Nanobody binding to a GIY-YIG domain-containing protein from Actinomycetes

This site posed a problem of mixed chemistry: a binder had to cover nonpolar side chains on a helix and neighboring strands while accommodating a charged carboxylate and exposed backbone groups. The target was a GIY-YIG domain-containing protein from Actinomycetes, possibly a single domain of it, and the binder a nanobody. All structures and binding effects were computed, not measured, and may be mistaken.

Target sequence: MRLARWVIRAVIPVGLIGTYILHRGSSPVYVGRSDTDLRRRLLEHSARARGEYFSYDVHYTSEQAFEVECSLFHALRPALTNVLHPDRPNHLTSPCPFCLDTLGDVLGNRLRTPNL

Starting nanobody: QVQLVESGGGLVQAGGSLRLSCAVSGRTSSRDSYGWFRQAPGKEREFVATIYERFGLELYADSVKGRFTISRDTAKNMVFLQMNSLKIEDTALYYCAVSSLPLAPRARGVRAIDYWGQGTQVTVSS

Predicted starting complex, target first:
Amino acid sequence: MRLARWVIRAVIPVGLIGTYILHRGSSPVYVGRSDTDLRRRLLEHSARARGEYFSYDVHYTSEQAFEVECSLFHALRPALTNVLHPDRPNHLTSPCPFCLDTLGDVLGNRLRTPNL
Amino acid sequence: QVQLVESGGGLVQAGGSLRLSCAVSGRTSSRDSYGWFRQAPGKEREFVATIYERFGLELYADSVKGRFTISRDTAKNMVFLQMNSLKIEDTALYYCAVSSLPLAPRARGVRAIDYWGQGTQVTVSS
């Protein structure tokens, strides 16, 4: 979808939890989420011309949104302009599930939690 | 509750083509992502391709870009991997995978993959 004020207002109701990808041409350039208002977040990006197109999904909880955001960030990472890893939601203590997906992270996880 | 059965592997000469199929049975969601991973003898399992239809994403490992194409037939609940211009280094056991999260290229499946298939062997000869 075009990252334009009229498109965002037509497609996304206020007050939704969601994740999104910003694109330039066919290339993804930014991943993010909103825990409170996806519409407001995309309107801000549109006003700052942070991409040409967007895709999005909506979620029931901030935990679901965070997990999807983390997954997209790690999946698209070499092409993204994101400076920082996604922030945890305020009420969640669980870390990004994909930061533990390297060999060192796997070994560390085995030593800390019962495995099998 | 979800089962994955790969097929279409075999022996092929370098430069040739194969099409892998993955039959998915059981309950799935329109928000599921599907992927192919591979493992050569003595090596770690590595990402090959993923399709995540909710975001319109198809992602490929750099080593297969332009040669491999992932696709999905939703009506038949099938996932495919079209492999063209095969190289000897493509020789591996190929696994189909399903996740409720988008599959990351660096993921090894420890936290990201809900279900794995048993694998289908692809052998590329000179």
């Amino acid at each position: 979808m075009r990252l334009a004020r009229w498109v965002i207002r037509a497609v996304i109701p206020v007050g939704l939890i969601g994740t999104y990808i910003l694109h330039r041409g066919s290339s993804p350039v930014y991943v993010g989420r909103s825990d409170t208002d996806l519409r407001r977040r995309l309107l801000e990006h549109s006003a700052r011309a942070r991409g040409e197109y967007f895709s999005y999904d909506v979620h029931y909880t901030s935990e679901q949104a965070f997990e999807v955001e983390c997954s997209l960030f790690h999946a698209l990472r070499p092409a993204l302009t994101n400076v920082l890893h996604p922030d945890r939601p305020n009420h969640l203590t669980s870390p990004c599930p994909f930061c533990l997906d390297t060999l060192g992270d796997v070994l560390g996880n085995r030593l800390r939690t019962p495995n099998l | 509750q979800v089962q994955l059965v790969e097929s279409g592997g075999g022996l092929v000469q370098a430069g040739g083509s194969l099409r892998l199929s993955c039959a998915v049975s059981g309950r799935t969601s329109s928000r599921d992502s599907y992927g192919w991973f591979r493992q050569a003898p003595g090596k770690e399992r590595e990402f090959v391709a993923t399709i995540y239809e909710r975001f319109g994403l198809e992602l490929y490992a750099d080593s297969v870009k332009g040669r491999f194409t992932i696709s999905r037939d939703t009506a038949k609940n099938m996932v495919f991997l079209q492999m063209n211009s095969l190289k000897i280094e493509d020789t591996a056991l190929y696994y189909c995978a399903v996740s409720s999260l988008p599959l990351a290229p660096r993921a090894r499946g420890v936290r990201a993959i809900d279900y794995w298939g048993q694998g289908t062997q692809v052998t590329v000869s000179s």

Numbering ran sequentially along each chain, without an antibody scheme. Each mutant was built on and compared with the incumbent, the best design up to that point. Mutated residues always belonged to the nanobody, and the partners they touched to the target.

The first mutant was Pro102Phe/Ala104Gly/Gly109Tyr, in CDR3. Pro102 had rested on target helix residues Val68, Ser71 and Leu72, Ala104 had met Ala75, and Gly109 had grazed Asp101. Our calculations indicated that these mutations strongly favored complex formation, and the mutant became the incumbent. In a shifted pose, Phe102 kept a backbone hydrogen bond to Ser71 and reached Ala75 and Leu76, while Gly104 hardly met the target and Tyr109 found no steady partner. Wider nonpolar coverage plausibly helped, though no mutation was tested alone.

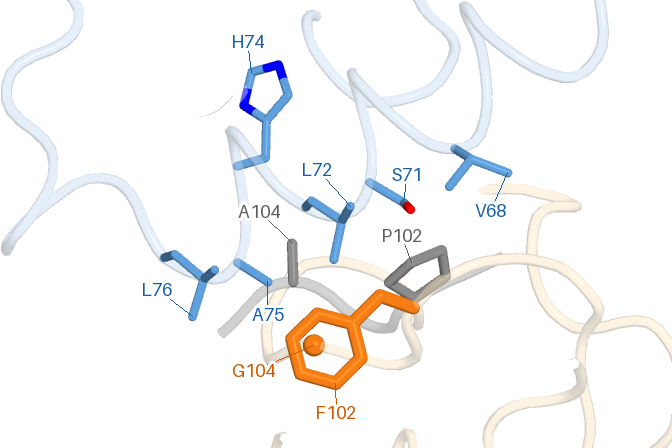
Pro102Phe and Ala104Gly near target Ser71, Leu72, Ala75 and Leu76, with old side chains gray, new ones orange and target residues blue. These views use one predicted model apiece and draw its polar contacts as dashes; a bond that most other predictions lack is treated as absent in the text.

Next came Arg106Gly/Ala107Ser/Ile113Val/Asp114Asn. Arg106 had hydrogen-bonded to the target Phe98 backbone and leaned on Asp101, Ala107 had brushed Phe98, and the others had no stable contacts. The complex was predicted to be tighter, making this the incumbent. None of the new residues engaged the target, but nanobody Arg108 and Phe55 gained hydrogen bonds to the backbones of target Phe98 and Ser55, respectively. Nanobody Tyr109 now also lay against the helix. The benefit may have been indirect, through loop shape.

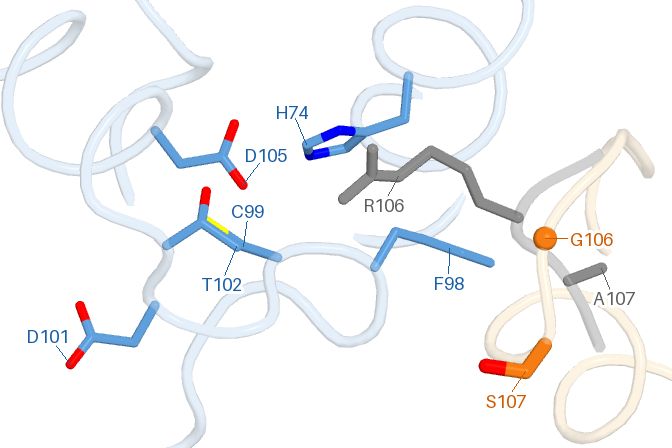
Arg106Gly and Ala107Ser near target Phe98, Cys99 and Asp101.

Arg31Leu/Phe102Tyr/Arg108Glu/Tyr109Phe altered CDR1 and CDR3. Arg31 had formed a salt bridge with target Asp57, Phe102 had covered the helix, Arg108 had held Phe98, and Tyr109 had hydrogen-bonded to the Ser71 and Ala75 backbone. The computed verdict was reduced binding. The pose moved, Leu31 lost contact, and Glu108 and Phe109 packed without the old hydrogen bonds. Tyr102 gained one to Asp57, but nanobody Asp32 also approached that carboxylate, suggesting repulsion on top of the lost salt bridge.

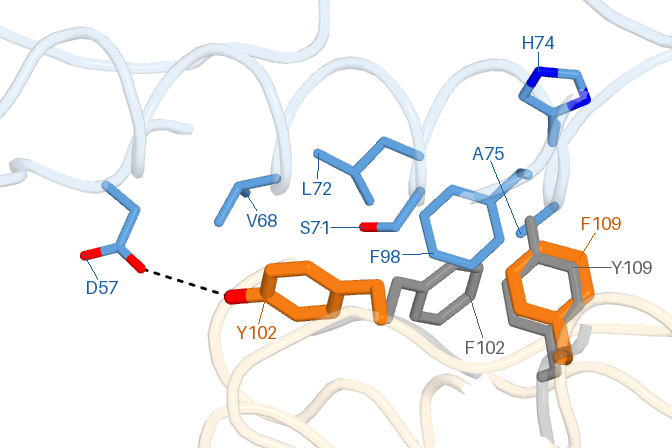
Tyr109Phe and Phe102Tyr near target Asp57, Ser71, Leu72, Ala75 and Phe98.

In Phe55Ser/Leu101Phe, the CDR2 residue Phe55 had spanned the target's strands and helix, including Ile21, Tyr56 and Leu72, while Leu101 had fitted against Glu67, Val68 and Phe98. Modelling indicated that the pair strongly disfavored complex formation. The nanobody moved, Ser55 only grazed Gln64, Phe101 met Ala75 and Phe98, and the salt bridges to Asp57 vanished. Losing the ring at 55 probably removed an anchor.

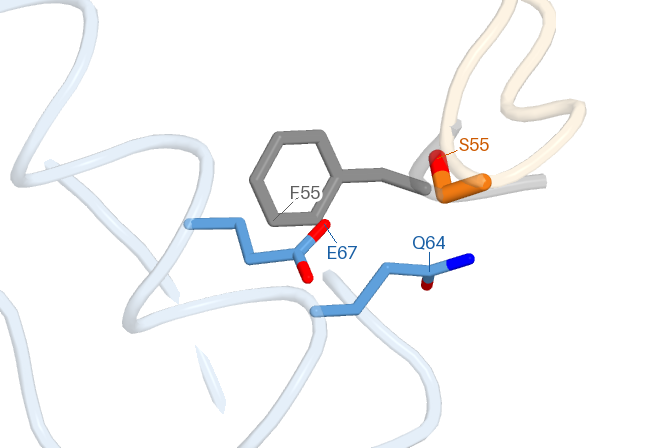
Phe55Ser near target Gln64 and Glu67, with the old binder laid onto the new pose.

Arg54Gly/Tyr109Gly changed an arginine that had paired with target Asp57 and bonded to the Tyr56 backbone, and a tyrosine that had lain on Ser71, Ala75 and Phe98. This variant was expected to bind much less tightly than the incumbent. Gly54 scarcely reached Tyr56 and Gly109 touched nothing steadily, so either loss could have been responsible.

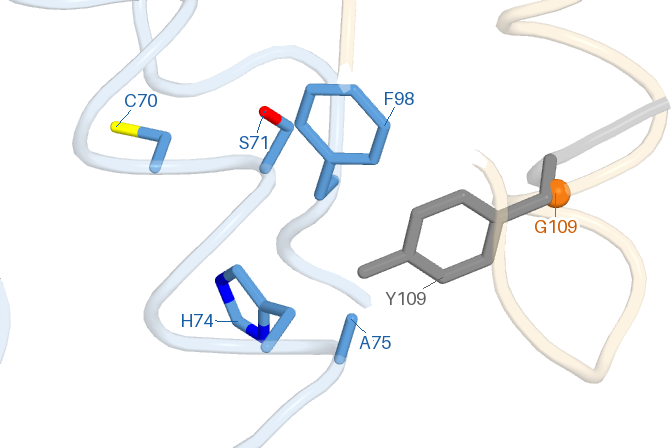
Tyr109Gly near target Ser71, Ala75 and Phe98.

Arg31Phe/Tyr52Leu/Arg54Gly/Leu101Phe replaced both arginines at target Asp57, a tyrosine on Leu72 and the leucine beside Val68. The predicted verdict was greatly reduced binding. Positions 31, 52 and 54 kept little or no contact, and in an altered pose Phe101 reached Pro97, Leu103 and Leu107. The new packing apparently could not make up for the lost charge pairing.

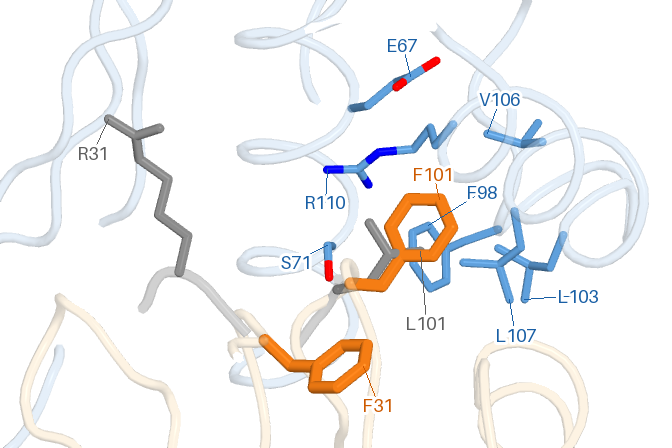
Leu101Phe and Arg31Phe with target Glu67, Phe98, Leu103 and Leu107, the old binder laid onto the new pose.

Arg54Gly/Phe102Pro/Ser107Ala/Val113Ala changed a partner of target Asp57, the ring on the helix and two residues without steady contacts. Calculations indicated that it strongly disfavored association. Gly54 made no salt bridge, and Pro102 regained Val68 but gave up Ala75 and Leu76, probably weakening the hold on both strand and helix.

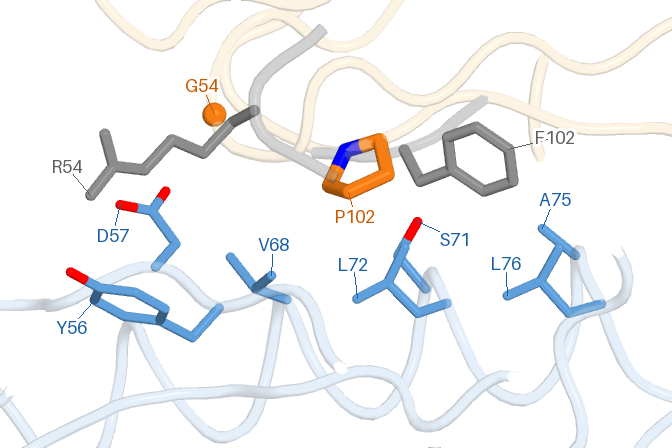
Phe102Pro and Arg54Gly near target Tyr56, Asp57, Val68, Leu72 and Leu76.

Leu101Tyr/Phe102Leu/Gly104Asn/Arg108Leu altered CDR3 residues that had together covered the target helix from Glu67 to Leu76, along with Phe98. The modelled complex was far weaker than the incumbent's. No reliable pose emerged, so contacts could not explain the loss.

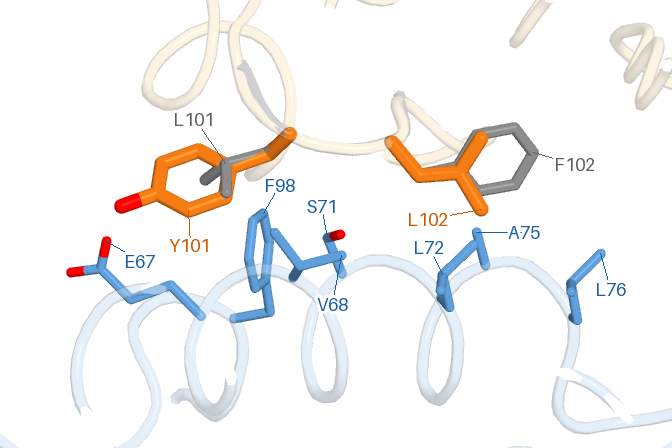
Leu101Tyr and Phe102Leu near target Val68, Leu72 and Phe98, with the variant laid onto the earlier design's pose.

In Gly104Tyr/Arg108Lys/Tyr109Ser, Gly104 had skimmed target Ala75, Arg108 had held Phe98, and Tyr109 had bridged helix and loop. The computed verdict was sharply reduced binding. Tyr104 settled on His74, Ala75 and Phe98, and Lys108 bonded to the Cys99 backbone, but Ser109 lost contact and CDR2 shed some of its own. A ring at 104 seemingly did not substitute for one at 109.

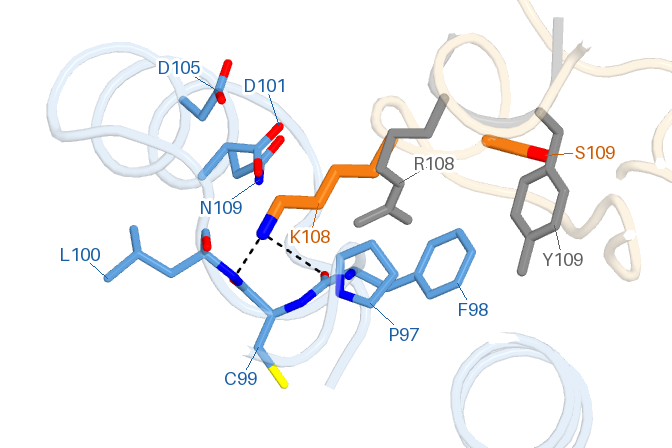
Arg108Lys and Tyr109Ser near target Phe98, Cys99 and Leu100.

Phe55Leu/Phe102Leu/Arg108Phe exchanged both rings that had met target Leu72, plus the arginine on Phe98. Our calculations indicated that this strongly disfavored complex formation. The nanobody could not be placed with confidence; leucine may have been too small to stand in for the rings.

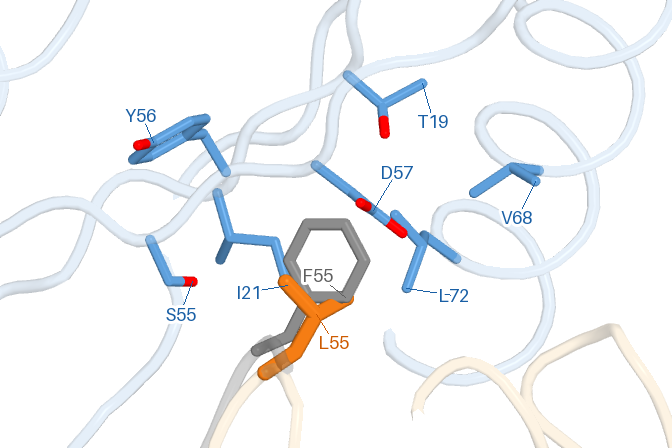
Phe55Leu near target Ile21, Tyr56, Val68 and Leu72.

Phe102Pro/Gly104Ala/Tyr109Gly/Asn114Asp restored starting residues. Phe102 and Tyr109 had flanked target Ala75, Gly104 had grazed it, and Asn114 had no partner. The variant was predicted to bind much less tightly. Nanobody Ala104 and Pro105 returned to Ala75, but Pro102 missed Leu76 and Gly109 made no lasting contact, supporting the value of the aromatic pair.

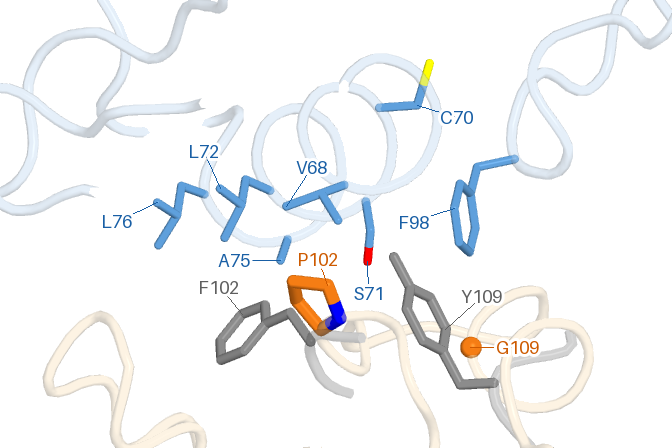
Phe102Pro and Tyr109Gly near target Ser71, Ala75, Leu76 and Phe98.

Arg31His/Arg54Ile/Arg108Trp/Tyr109Gly replaced the arginines at target Asp57 and two residues on Phe98. The modelled verdict was greatly reduced binding. His31 hydrogen-bonded to Asp57, Ile54 packed against it, and Trp108 covered His74, Ala75 and Phe98, while Gly109 was disengaged. These contacts apparently could not replace the salt bridges and backbone hydrogen bonds.

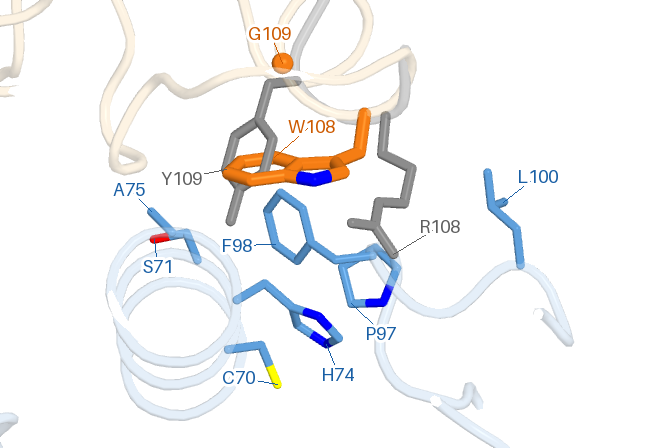
Arg108Trp and Tyr109Gly near target His74, Ala75 and Phe98.

In Tyr52Ser/Val110Thr, Tyr52 had rested on target Leu72 and Val110 had no steady partner. Calculations indicated that the pair favored complex formation, and it became the incumbent. Neither new residue held the target. Nanobody Leu57 gained target Leu76, while Phe55 and Arg54 gave up some strand contacts. The smaller serine may have let CDR2 resettle, but the contacts did not clearly explain the gain.

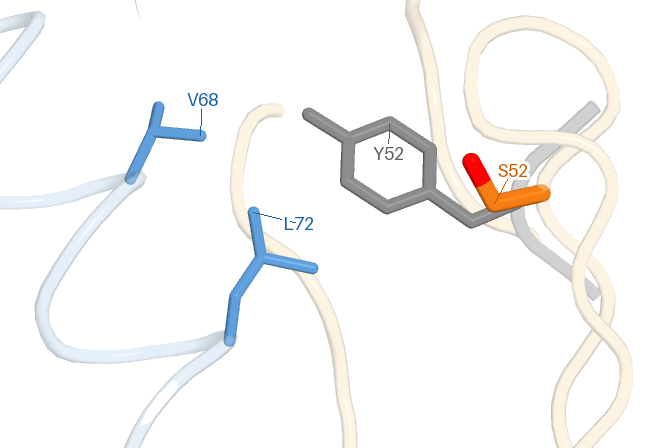
Tyr52Ser near target Val68 and Leu72.

Phe55Arg/Leu57Phe/Phe102Ile changed the ring between strands and helix, a leucine on target Ile21, His23, Pro28 and Leu76, and the ring over the helix. The predicted complex was far weaker than the incumbent's. Arg55 formed a salt bridge with Asp57 but left the helix, Phe57 traded His23 and Pro28 for Leu72, and Ile102 lost Ala75 and Leu76. Added charge seemed a poor exchange for nonpolar coverage.

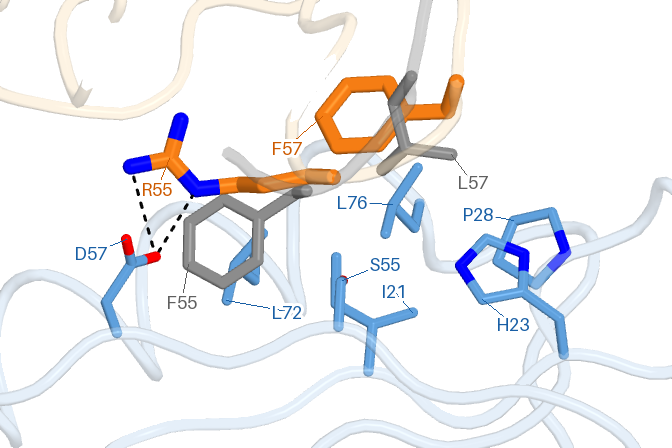
Phe55Arg and Leu57Phe near target Ile21, His23, Asp57, Leu72 and Leu76.

In Glu58Arg/Phe102Pro/Ser107Ala/Tyr109Phe, only Phe102 and Tyr109 had held the target steadily, both at Ser71 and Ala75. The computed verdict was reduced binding. Pro102 again fell short of Ala75 and Leu76, and Phe109 still packed but lacked the hydroxyl for backbone hydrogen bonds. Either could have accounted for the decline.

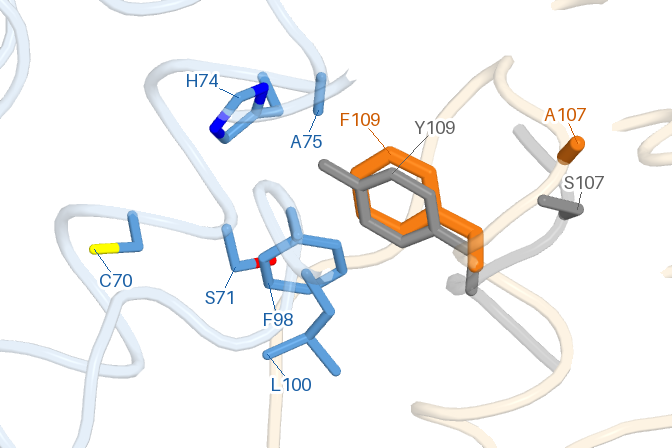
Tyr109Phe and Ser107Ala near target Ser71, His74, Ala75 and Phe98.

Arg54Phe/Phe55Ser/Leu59Tyr/Ser107Arg replaced a partner of target Asp57, the ring spanning Ile21 and Leu72, a leucine on Ala75 and Leu76, and a serine without steady contacts. Modelling indicated that it strongly disfavored complex formation. No dependable pose was found, leaving the cause uncertain.

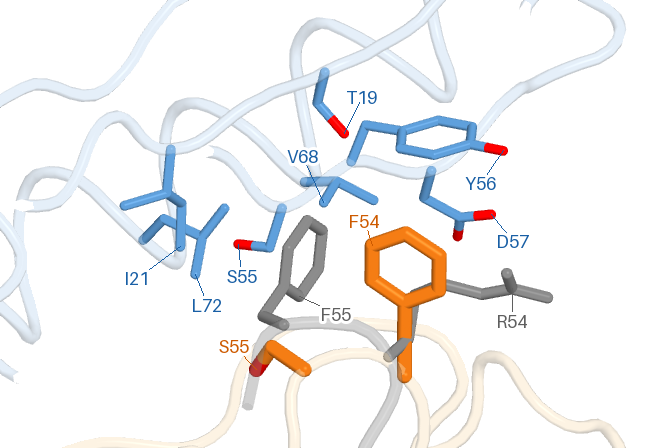
Phe55Ser and Arg54Phe near target Ile21, Asp57 and Leu72, with the variant laid onto the earlier design's pose.

The best design overall carried Tyr52Ser/Pro102Phe/Ala104Gly/Arg106Gly/Ala107Ser/Gly109Tyr/Val110Thr/Ile113Val/Asp114Asn. It was predicted to bind far better than the starting nanobody, with a confidently modelled interface.

Final nanobody: QVQLVESGGGLVQAGGSLRLSCAVSGRTSSRDSYGWFRQAPGKEREFVATISERFGLELYADSVKGRFTISRDTAKNMVFLQMNSLKIEDTALYYCAVSSLFLGPGSRYTRAVNYWGQGTQVTVSS

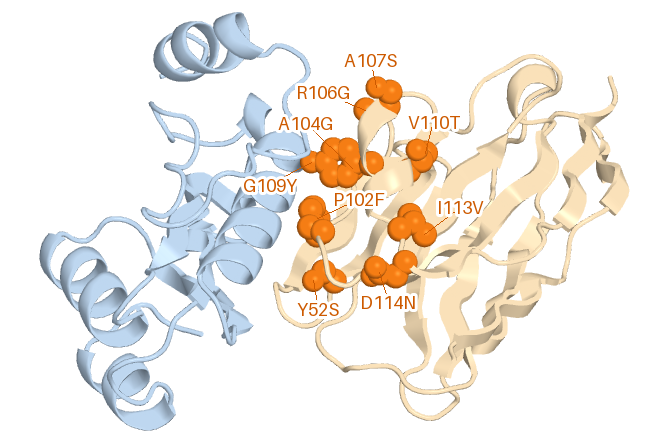
The final complex, with the target pale blue, the binder pale orange and side chains that differ from the start as orange spheres.

Because mutations always came in groups, preferences at single positions remained inferences. The predictions favored broad nonpolar coverage of the target's strands and helix: nanobody Phe55 between target Ile21 and Leu72, Phe102 along Ser71 to Leu76, and leucines at 57, 59 and 101 around them. They also favored polar anchors at the edges, with Arg31 and Arg54 pairing with target Asp57, Tyr109 offering a ring and a hydroxyl to the helix, and Arg108 reaching the backbone of the Phe98 loop. A small serine at 52 was compatible with this arrangement. The changes to avoid, by these calculations, were removing the rings at 55, 102 or 109, putting an aromatic residue at 101, and giving up the positive charges beside target Asp57.